Biochemist: How does a small protein grip a surface where arginines and histidines, at ease in water, sit beside oily side chains that prefer to be buried? Our target is a RiboL-PSP-HEPN domain-containing protein from Gammaproteobacteria, and our binder is a 64-residue minibinder.

The target sequence: MSLYERFQSRMSAVDKLVNMYRELCSARGILPRGRLDEAHSDLLWLPRSAVAFSLAAMDAYVDEVVTDKLGEYRACVSLYVPMKNVLEQPASATCSSLCMHPSPTPDTDRGTRIWVDPSQPSGRTSLSFKSPEELIAAYRLLGHADIIESIAAIWPGPACTPTDIKQKLNVLIQRRNQITYEGDRDPEGHIRQIHPHYATRCKSFIENMVIRLHRVAYEP

The starting binder: SSEEQEKIRDALLDKFDDAIDGGFSDEDIIAALEAAQKFLAENSDDEENRRILPALQETKIFVK

Structural biologist: Every structure and binding effect here is computed, so none is an experimental finding. Each round is compared with the parent sequence, the best design up to that point.

Biochemist: If Asp10Asn is the only replacement in the starting binder, does binding stay the same?

Structural biologist: No, predicted binding rises sharply. The starting design has no reliable placement on the target, whereas this one docks with Asn10, in helix 1, hydrogen-bonded to target Arg35. That bond alone doesn't explain why an amide beats an acid beside an arginine. Asn10 enters the parent sequence.

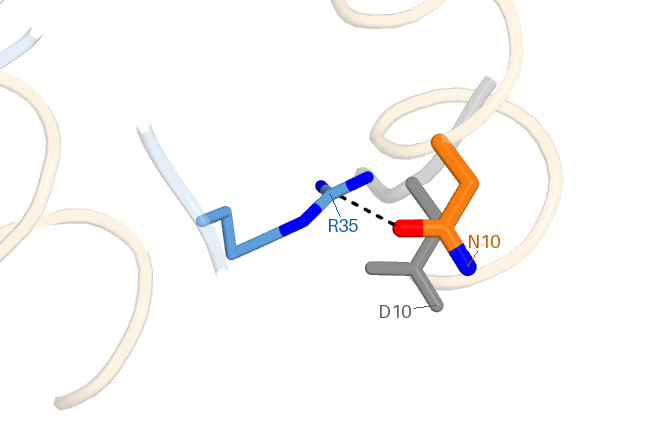
Asp10Asn beside target Arg35, with the old side chain gray, the new one orange and the target blue. Only one of the repeated predictions is pictured each time, with dashes for its possible hydrogen bonds; the text goes by what most predictions agree on, which may be fewer bonds.

Biochemist: How would you characterise Asp14Gln?

Structural biologist: Very unfavourable for predicted binding. Asp14, in helix 1, forms salt bridges with target Arg33 and Arg35. Neutral glutamine cannot pair with their charges, which may be why no convincing complex emerges. Asp14 stays.

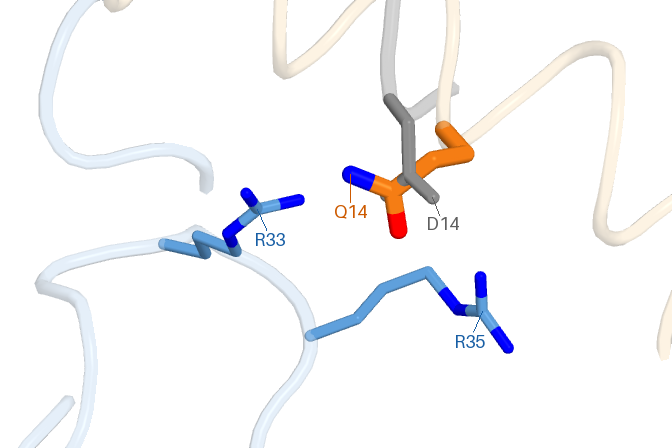
Asp14Gln with target Arg33 and Arg35.

Biochemist: Is Val63Asp likely to compromise the binder's hold?

Structural biologist: Yes, severely, in the prediction. Val63, in helix 3, rests against target Arg201, and with aspartate the docking becomes uncertain. Arginine has a hydrocarbon stem as well as a charged tip, and this position seems to need nonpolar contact. We keep valine.

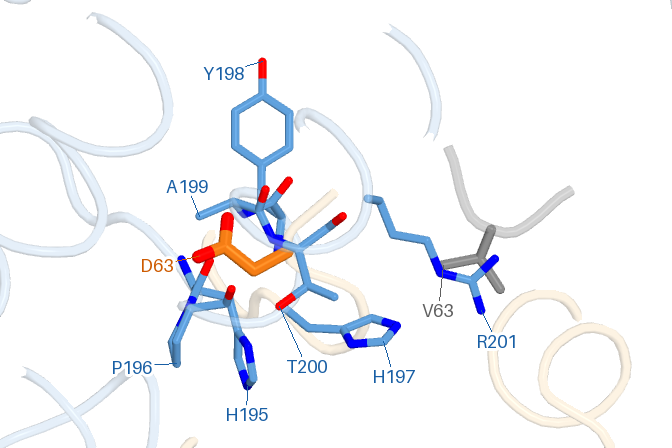
Val63Asp laid onto the parent's pose, with target residues His195 through Arg201.

Biochemist: Does the binder attach better after Glu58Ile?

Structural biologist: No, it is expected to attach far less well. Glu58, in helix 3, pairs with target Arg175 and lies against target Tyr198. The variant has no dependable placement, suggesting that hydrophobic bulk cannot stand in for the salt bridge. Glu58 remains.

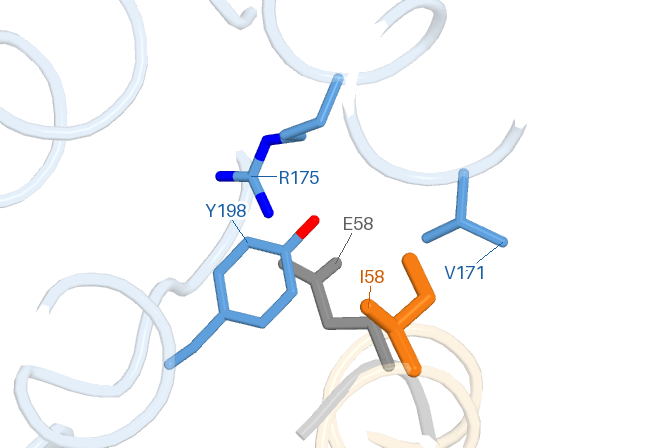
Glu58Ile with target Val171, Arg175 and Tyr198.

Biochemist: Suppose the parent sequence acquires Phe16Ala. Which way does binding move?

Structural biologist: Downward, the prediction says. Phe16, in helix 1, meets target His195, while alanine makes no lasting contact. Binder Ile20 picks up that histidine, but binder Asp26 and Val63 lose target Arg201, and binder Thr59 loses target Tyr198. The ring may help seat the whole binder, and it stays.

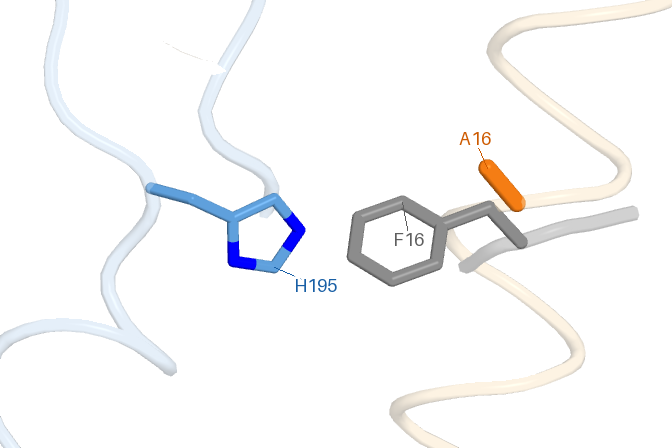
Phe16Ala with target His195.

Biochemist: What does Lys64Phe do to binding?

Structural biologist: It greatly weakens modelled binding. Lys64, in the binder's terminal loop, only grazes target Lys168, yet with phenylalanine the complex is no longer well defined. So light a contact doesn't explain the loss. Lysine is retained.

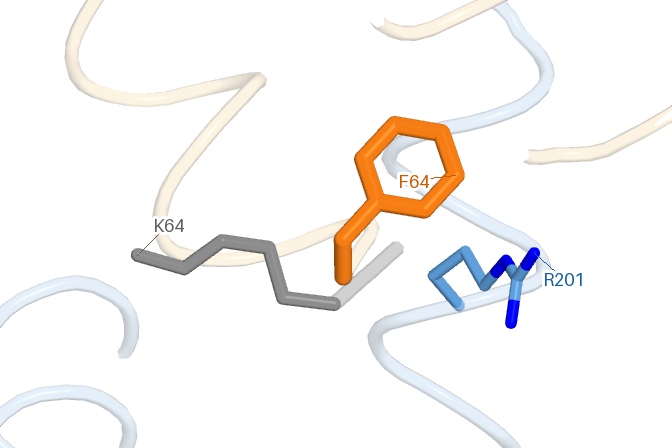
Lys64Phe with target Arg201.

Biochemist: If Asp14Gln, Asp26Trp and Ile52Ser come together, does binding remain the same?

Structural biologist: No, predicted binding falls steeply. The binder gives up Asp14's salt bridges to target Arg33 and Arg35, and the one from Asp26, in helix 2, to target Arg201. Ile52, in helix 3, merely brushes target Arg35 and Gln193 in the parent. No reliable docking survives, but Asp14Gln does that alone, so the other replacements can't be judged. None is kept.

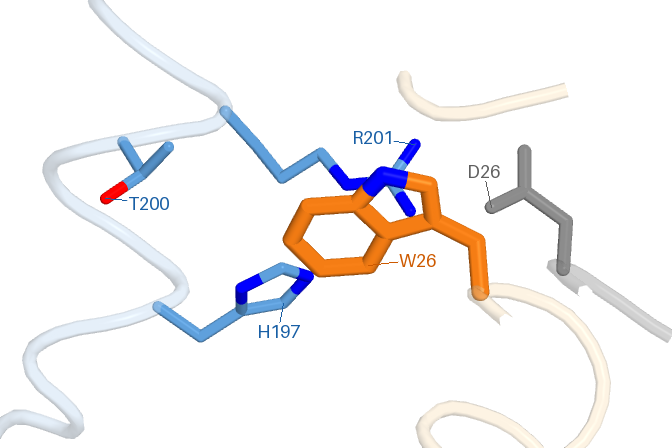
Asp26Trp laid onto the parent's pose, with target His197, Thr200 and Arg201.

Biochemist: How would you describe the effect of Ala55Gly?

Structural biologist: Unfavourable: computed binding suffers. Ala55, in helix 3, sits against target Gln193. Glycine has no stable contact, and the binder also loses Thr59's packing with target Tyr198 and Val63's with target Arg201. Removing the methyl probably costs both surface contact and helix stability, so alanine stays.

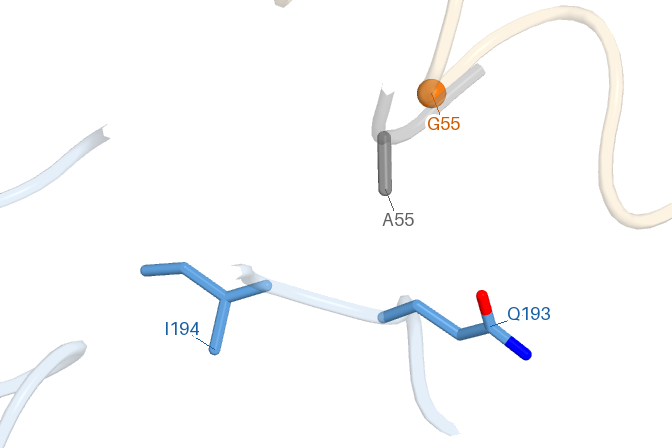
Ala55Gly with target Gln193 and Ile194.

Biochemist: Would Asn10Thr compromise the hold?

Structural biologist: Yes, the predicted hold is far weaker. Asn10's hydrogen bond to target Arg35 gives way to an uncertain docking. Since both threonine and aspartate fare poorly, the position may favor a neutral amide with asparagine's reach. We keep Asn10.

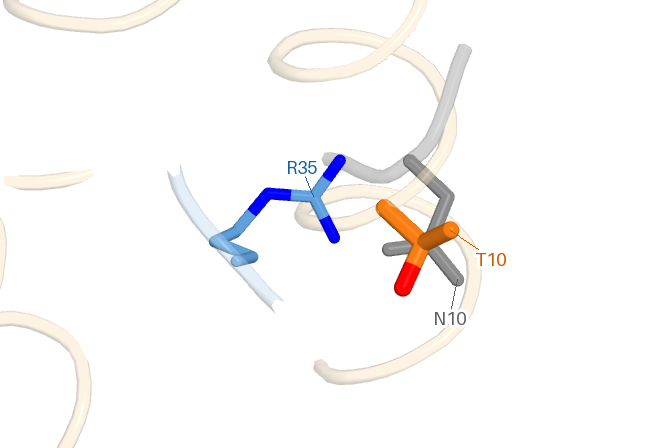
Asn10Thr with target Arg35.

Biochemist: With Ile20Tyr, Ala55Glu and Phe62Glu together, does the binder attach better?

Structural biologist: No, far less well in the model. In the parent, Ile20 of helix 1 touches target His197, and Ala55 touches target Gln193. Phe62, in helix 3, nestles among target Lys168, Val171, Leu172, Tyr198, Arg201 and Phe205. The variant finds no clear placement and is dropped. Burying a charge in that largely nonpolar pocket could be costly, but this round can't assign blame.

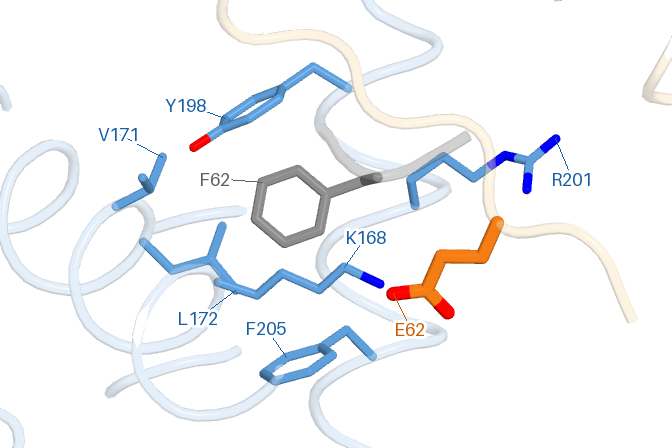
Phe62Glu laid onto the parent's pose, with target Lys168, Val171, Leu172, Tyr198, Arg201 and Phe205.

Biochemist: Where does binding go if the parent sequence takes Ile20Asn?

Structural biologist: A long way down, by prediction. Isoleucine covers target His197, and with asparagine the binder's position is unresolved. A small polar group is presumably a poor substitute for hydrocarbon against that ring. Ile20 remains.

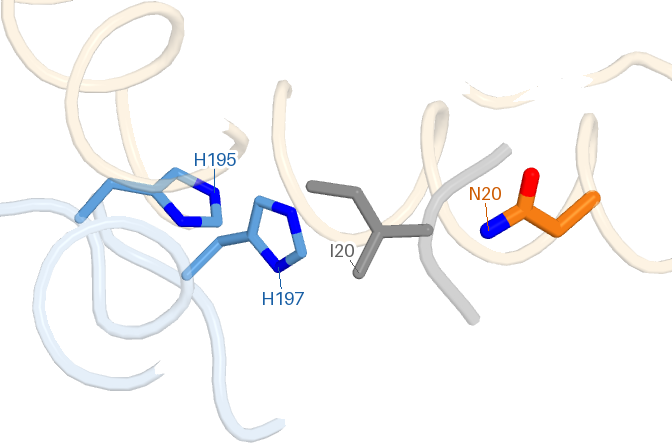
Ile20Asn laid onto the parent's pose, with target His195 and His197.

Biochemist: What does Phe16Trp do?

Structural biologist: It weakens predicted binding. Tryptophan still meets target His195, and binder Glu58 gains contact with target Val171, but binder Thr59 and Val63 part from target Tyr198 and Arg201 respectively. The larger ring may shift how helix 3 sits. The parent sequence stands.

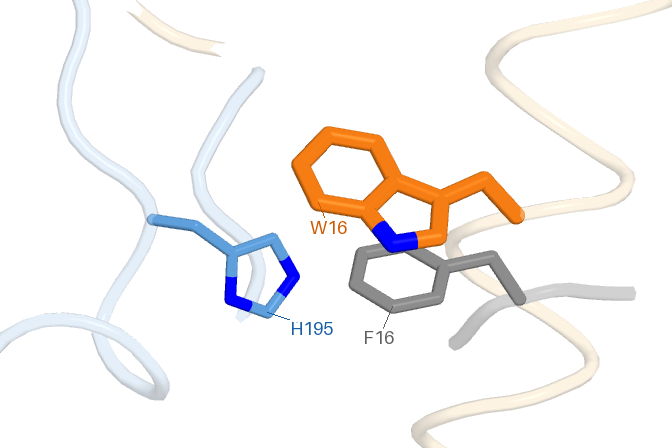
Phe16Trp with target His195.

Biochemist: With Asp14Leu as the only difference, is binding unchanged?

Structural biologist: No, it is expected to decrease. Leucine just skims target Arg33, and the aspartate's salt bridges vanish. Binder Ile20 gains target His195 and binder Glu58 gains target Val171, while binder Val63 loses target Arg201. Leucine costs less than glutamine, but both results suggest that the negative charge matters, and Asp14 stays.

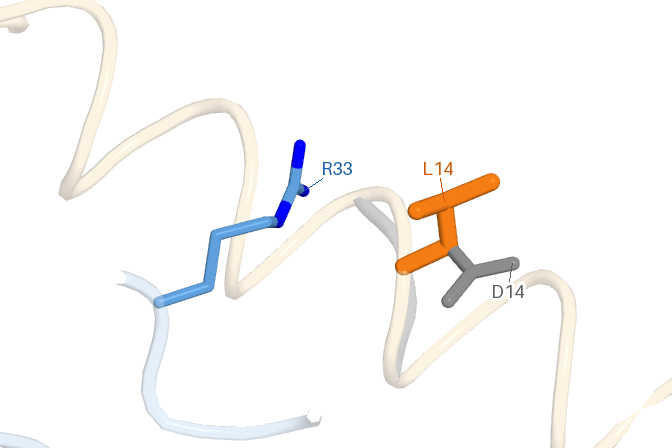
Asp14Leu with target Arg33, the old binder laid onto the new pose.

Biochemist: How would you rate Phe16Met?

Structural biologist: Strongly unfavourable for modelled binding. Where phenylalanine lies against target His195, methionine yields no trustworthy complex. Phenylalanine is kept, and its shape apparently fits best of those tried, though the contacts don't tell us why methionine fares worse than alanine.

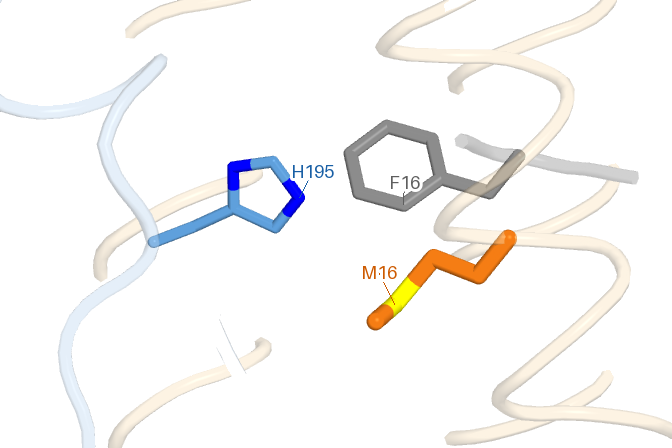
Phe16Met with target His195.

Biochemist: Is Phe62Tyr likely to loosen the hold?

Structural biologist: Yes, a large loss is predicted. Phenylalanine fills the pocket around target Leu172, Tyr198 and Phe205, while the tyrosine variant cannot be placed with confidence. Its hydroxyl may lack room, or shed water without finding a hydrogen-bond partner. It isn't adopted.

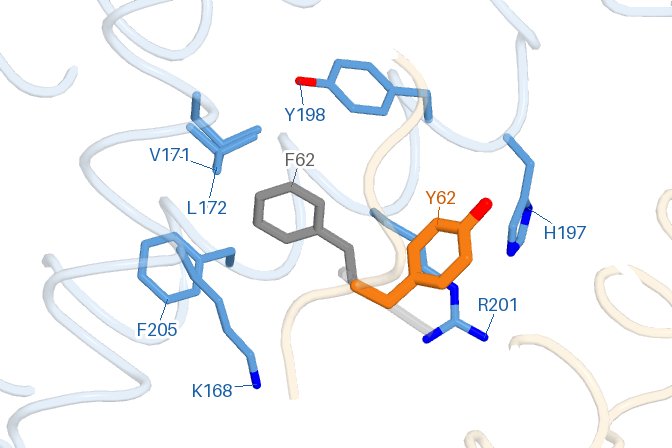
Phe62Tyr with target Lys168, Val171, Leu172, His197, Tyr198, Arg201 and Phe205.

Biochemist: After Glu47His, Ile52Tyr and Ala55Met, does the binder attach better?

Structural biologist: Yes, it is predicted to attach far better. All three lie in helix 3. Glu47 hardly reaches target His190, whereas histidine presses against it and forms a hydrogen bond. Tyr52 turns isoleucine's glancing contacts with target Arg35 and Gln193 into real packing. Met55 keeps alanine's contact with target Gln193 and extends to target Ile194 and His195.

Fuller coverage of these target loops seems to outweigh losing binder Asp17's salt bridge to target Arg33 and binder Thr59's contact with target Tyr198. No single replacement can take the credit, and all three join the parent sequence.

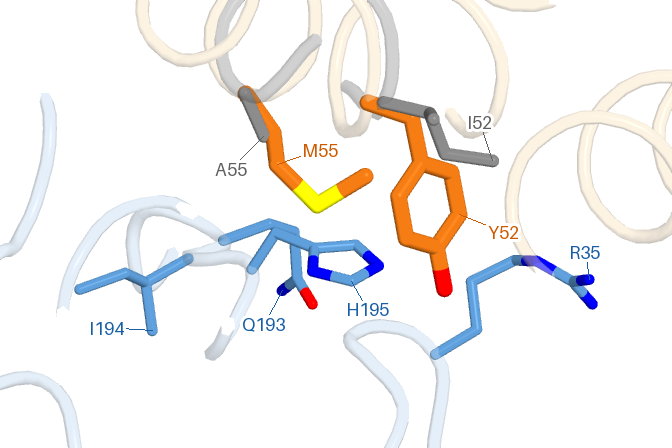
Ala55Met and Ile52Tyr with target Arg35, Gln193, Ile194 and His195.

Biochemist: If that parent sequence acquires Phe62Met, which way does binding move?

Structural biologist: Upward, according to the prediction. Methionine gives up target Val171 but keeps target Lys168, Leu172, Tyr198, Arg201 and Phe205, though the backbone hydrogen bond from this position to Arg201 goes. Next door, binder Ile61 now settles against target Gln167 and Lys168. A flexible nonpolar chain may fill the pocket while letting the helix seat more closely. Met62 is carried forward.

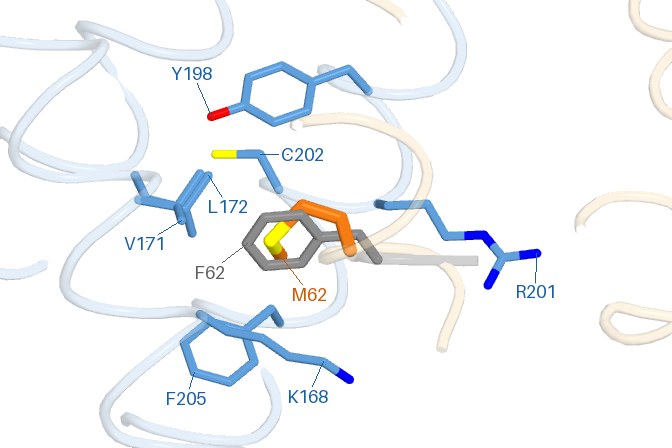
Phe62Met with target Lys168, Val171, Leu172, Tyr198, Arg201, Cys202 and Phe205.

Biochemist: Which design comes out best overall?

Structural biologist: The one carrying Asp10Asn, Glu47His, Ile52Tyr, Ala55Met and Phe62Met. Its predicted binding is far better than the starting design's, and its interface is modelled with confidence.

Its sequence: SSEEQEKIRNALLDKFDDAIDGGFSDEDIIAALEAAQKFLAENSDDHENRRYLPMLQETKIMVK

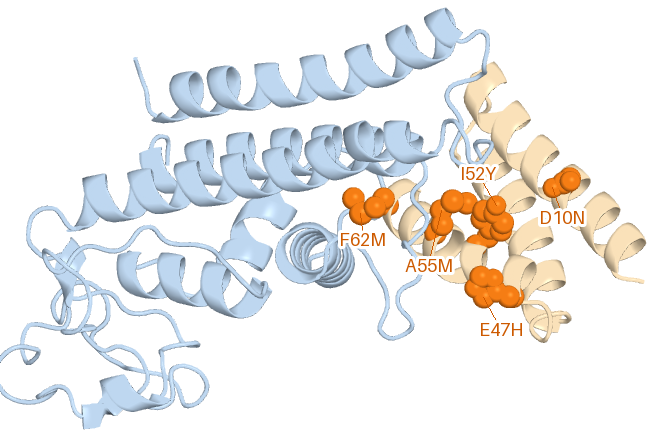
The final complex, with the target pale blue, the binder pale orange and side chains that differ from the start as orange spheres.

Biochemist: So what does this target want from a binder?

Structural biologist: The predictions favor acids facing its arginines. In the final model, binder Asp14, Asp17, Asp18 and Asp21 engage the target's Arg33 and Arg35 loop, binder Asp26 pairs with target Arg201, and binder Glu58 with target Arg175. Single replacements support the need for charge at 14 and 58. Binder position 10 instead prefers asparagine, although its hydrogen bond is not among the final contacts.

They also favor well-fitted nonpolar side chains on the binder: Phe16 against target His195, Ile20 against target His197, Val63 against target Arg201, and Met62 in the pocket lined by target Leu172, Tyr198 and Phe205. Binder His47, Tyr52 and Met55 are favored as a group for covering the target loops.

The predictions argue against neutralising binder positions 14 or 58, adding polarity at 20, 62 or 63, swapping the ring at 16, or placing glycine at 55 or phenylalanine at 64. A nearby target arginine is not reason enough to add an acid, because it may be serving as a packing surface.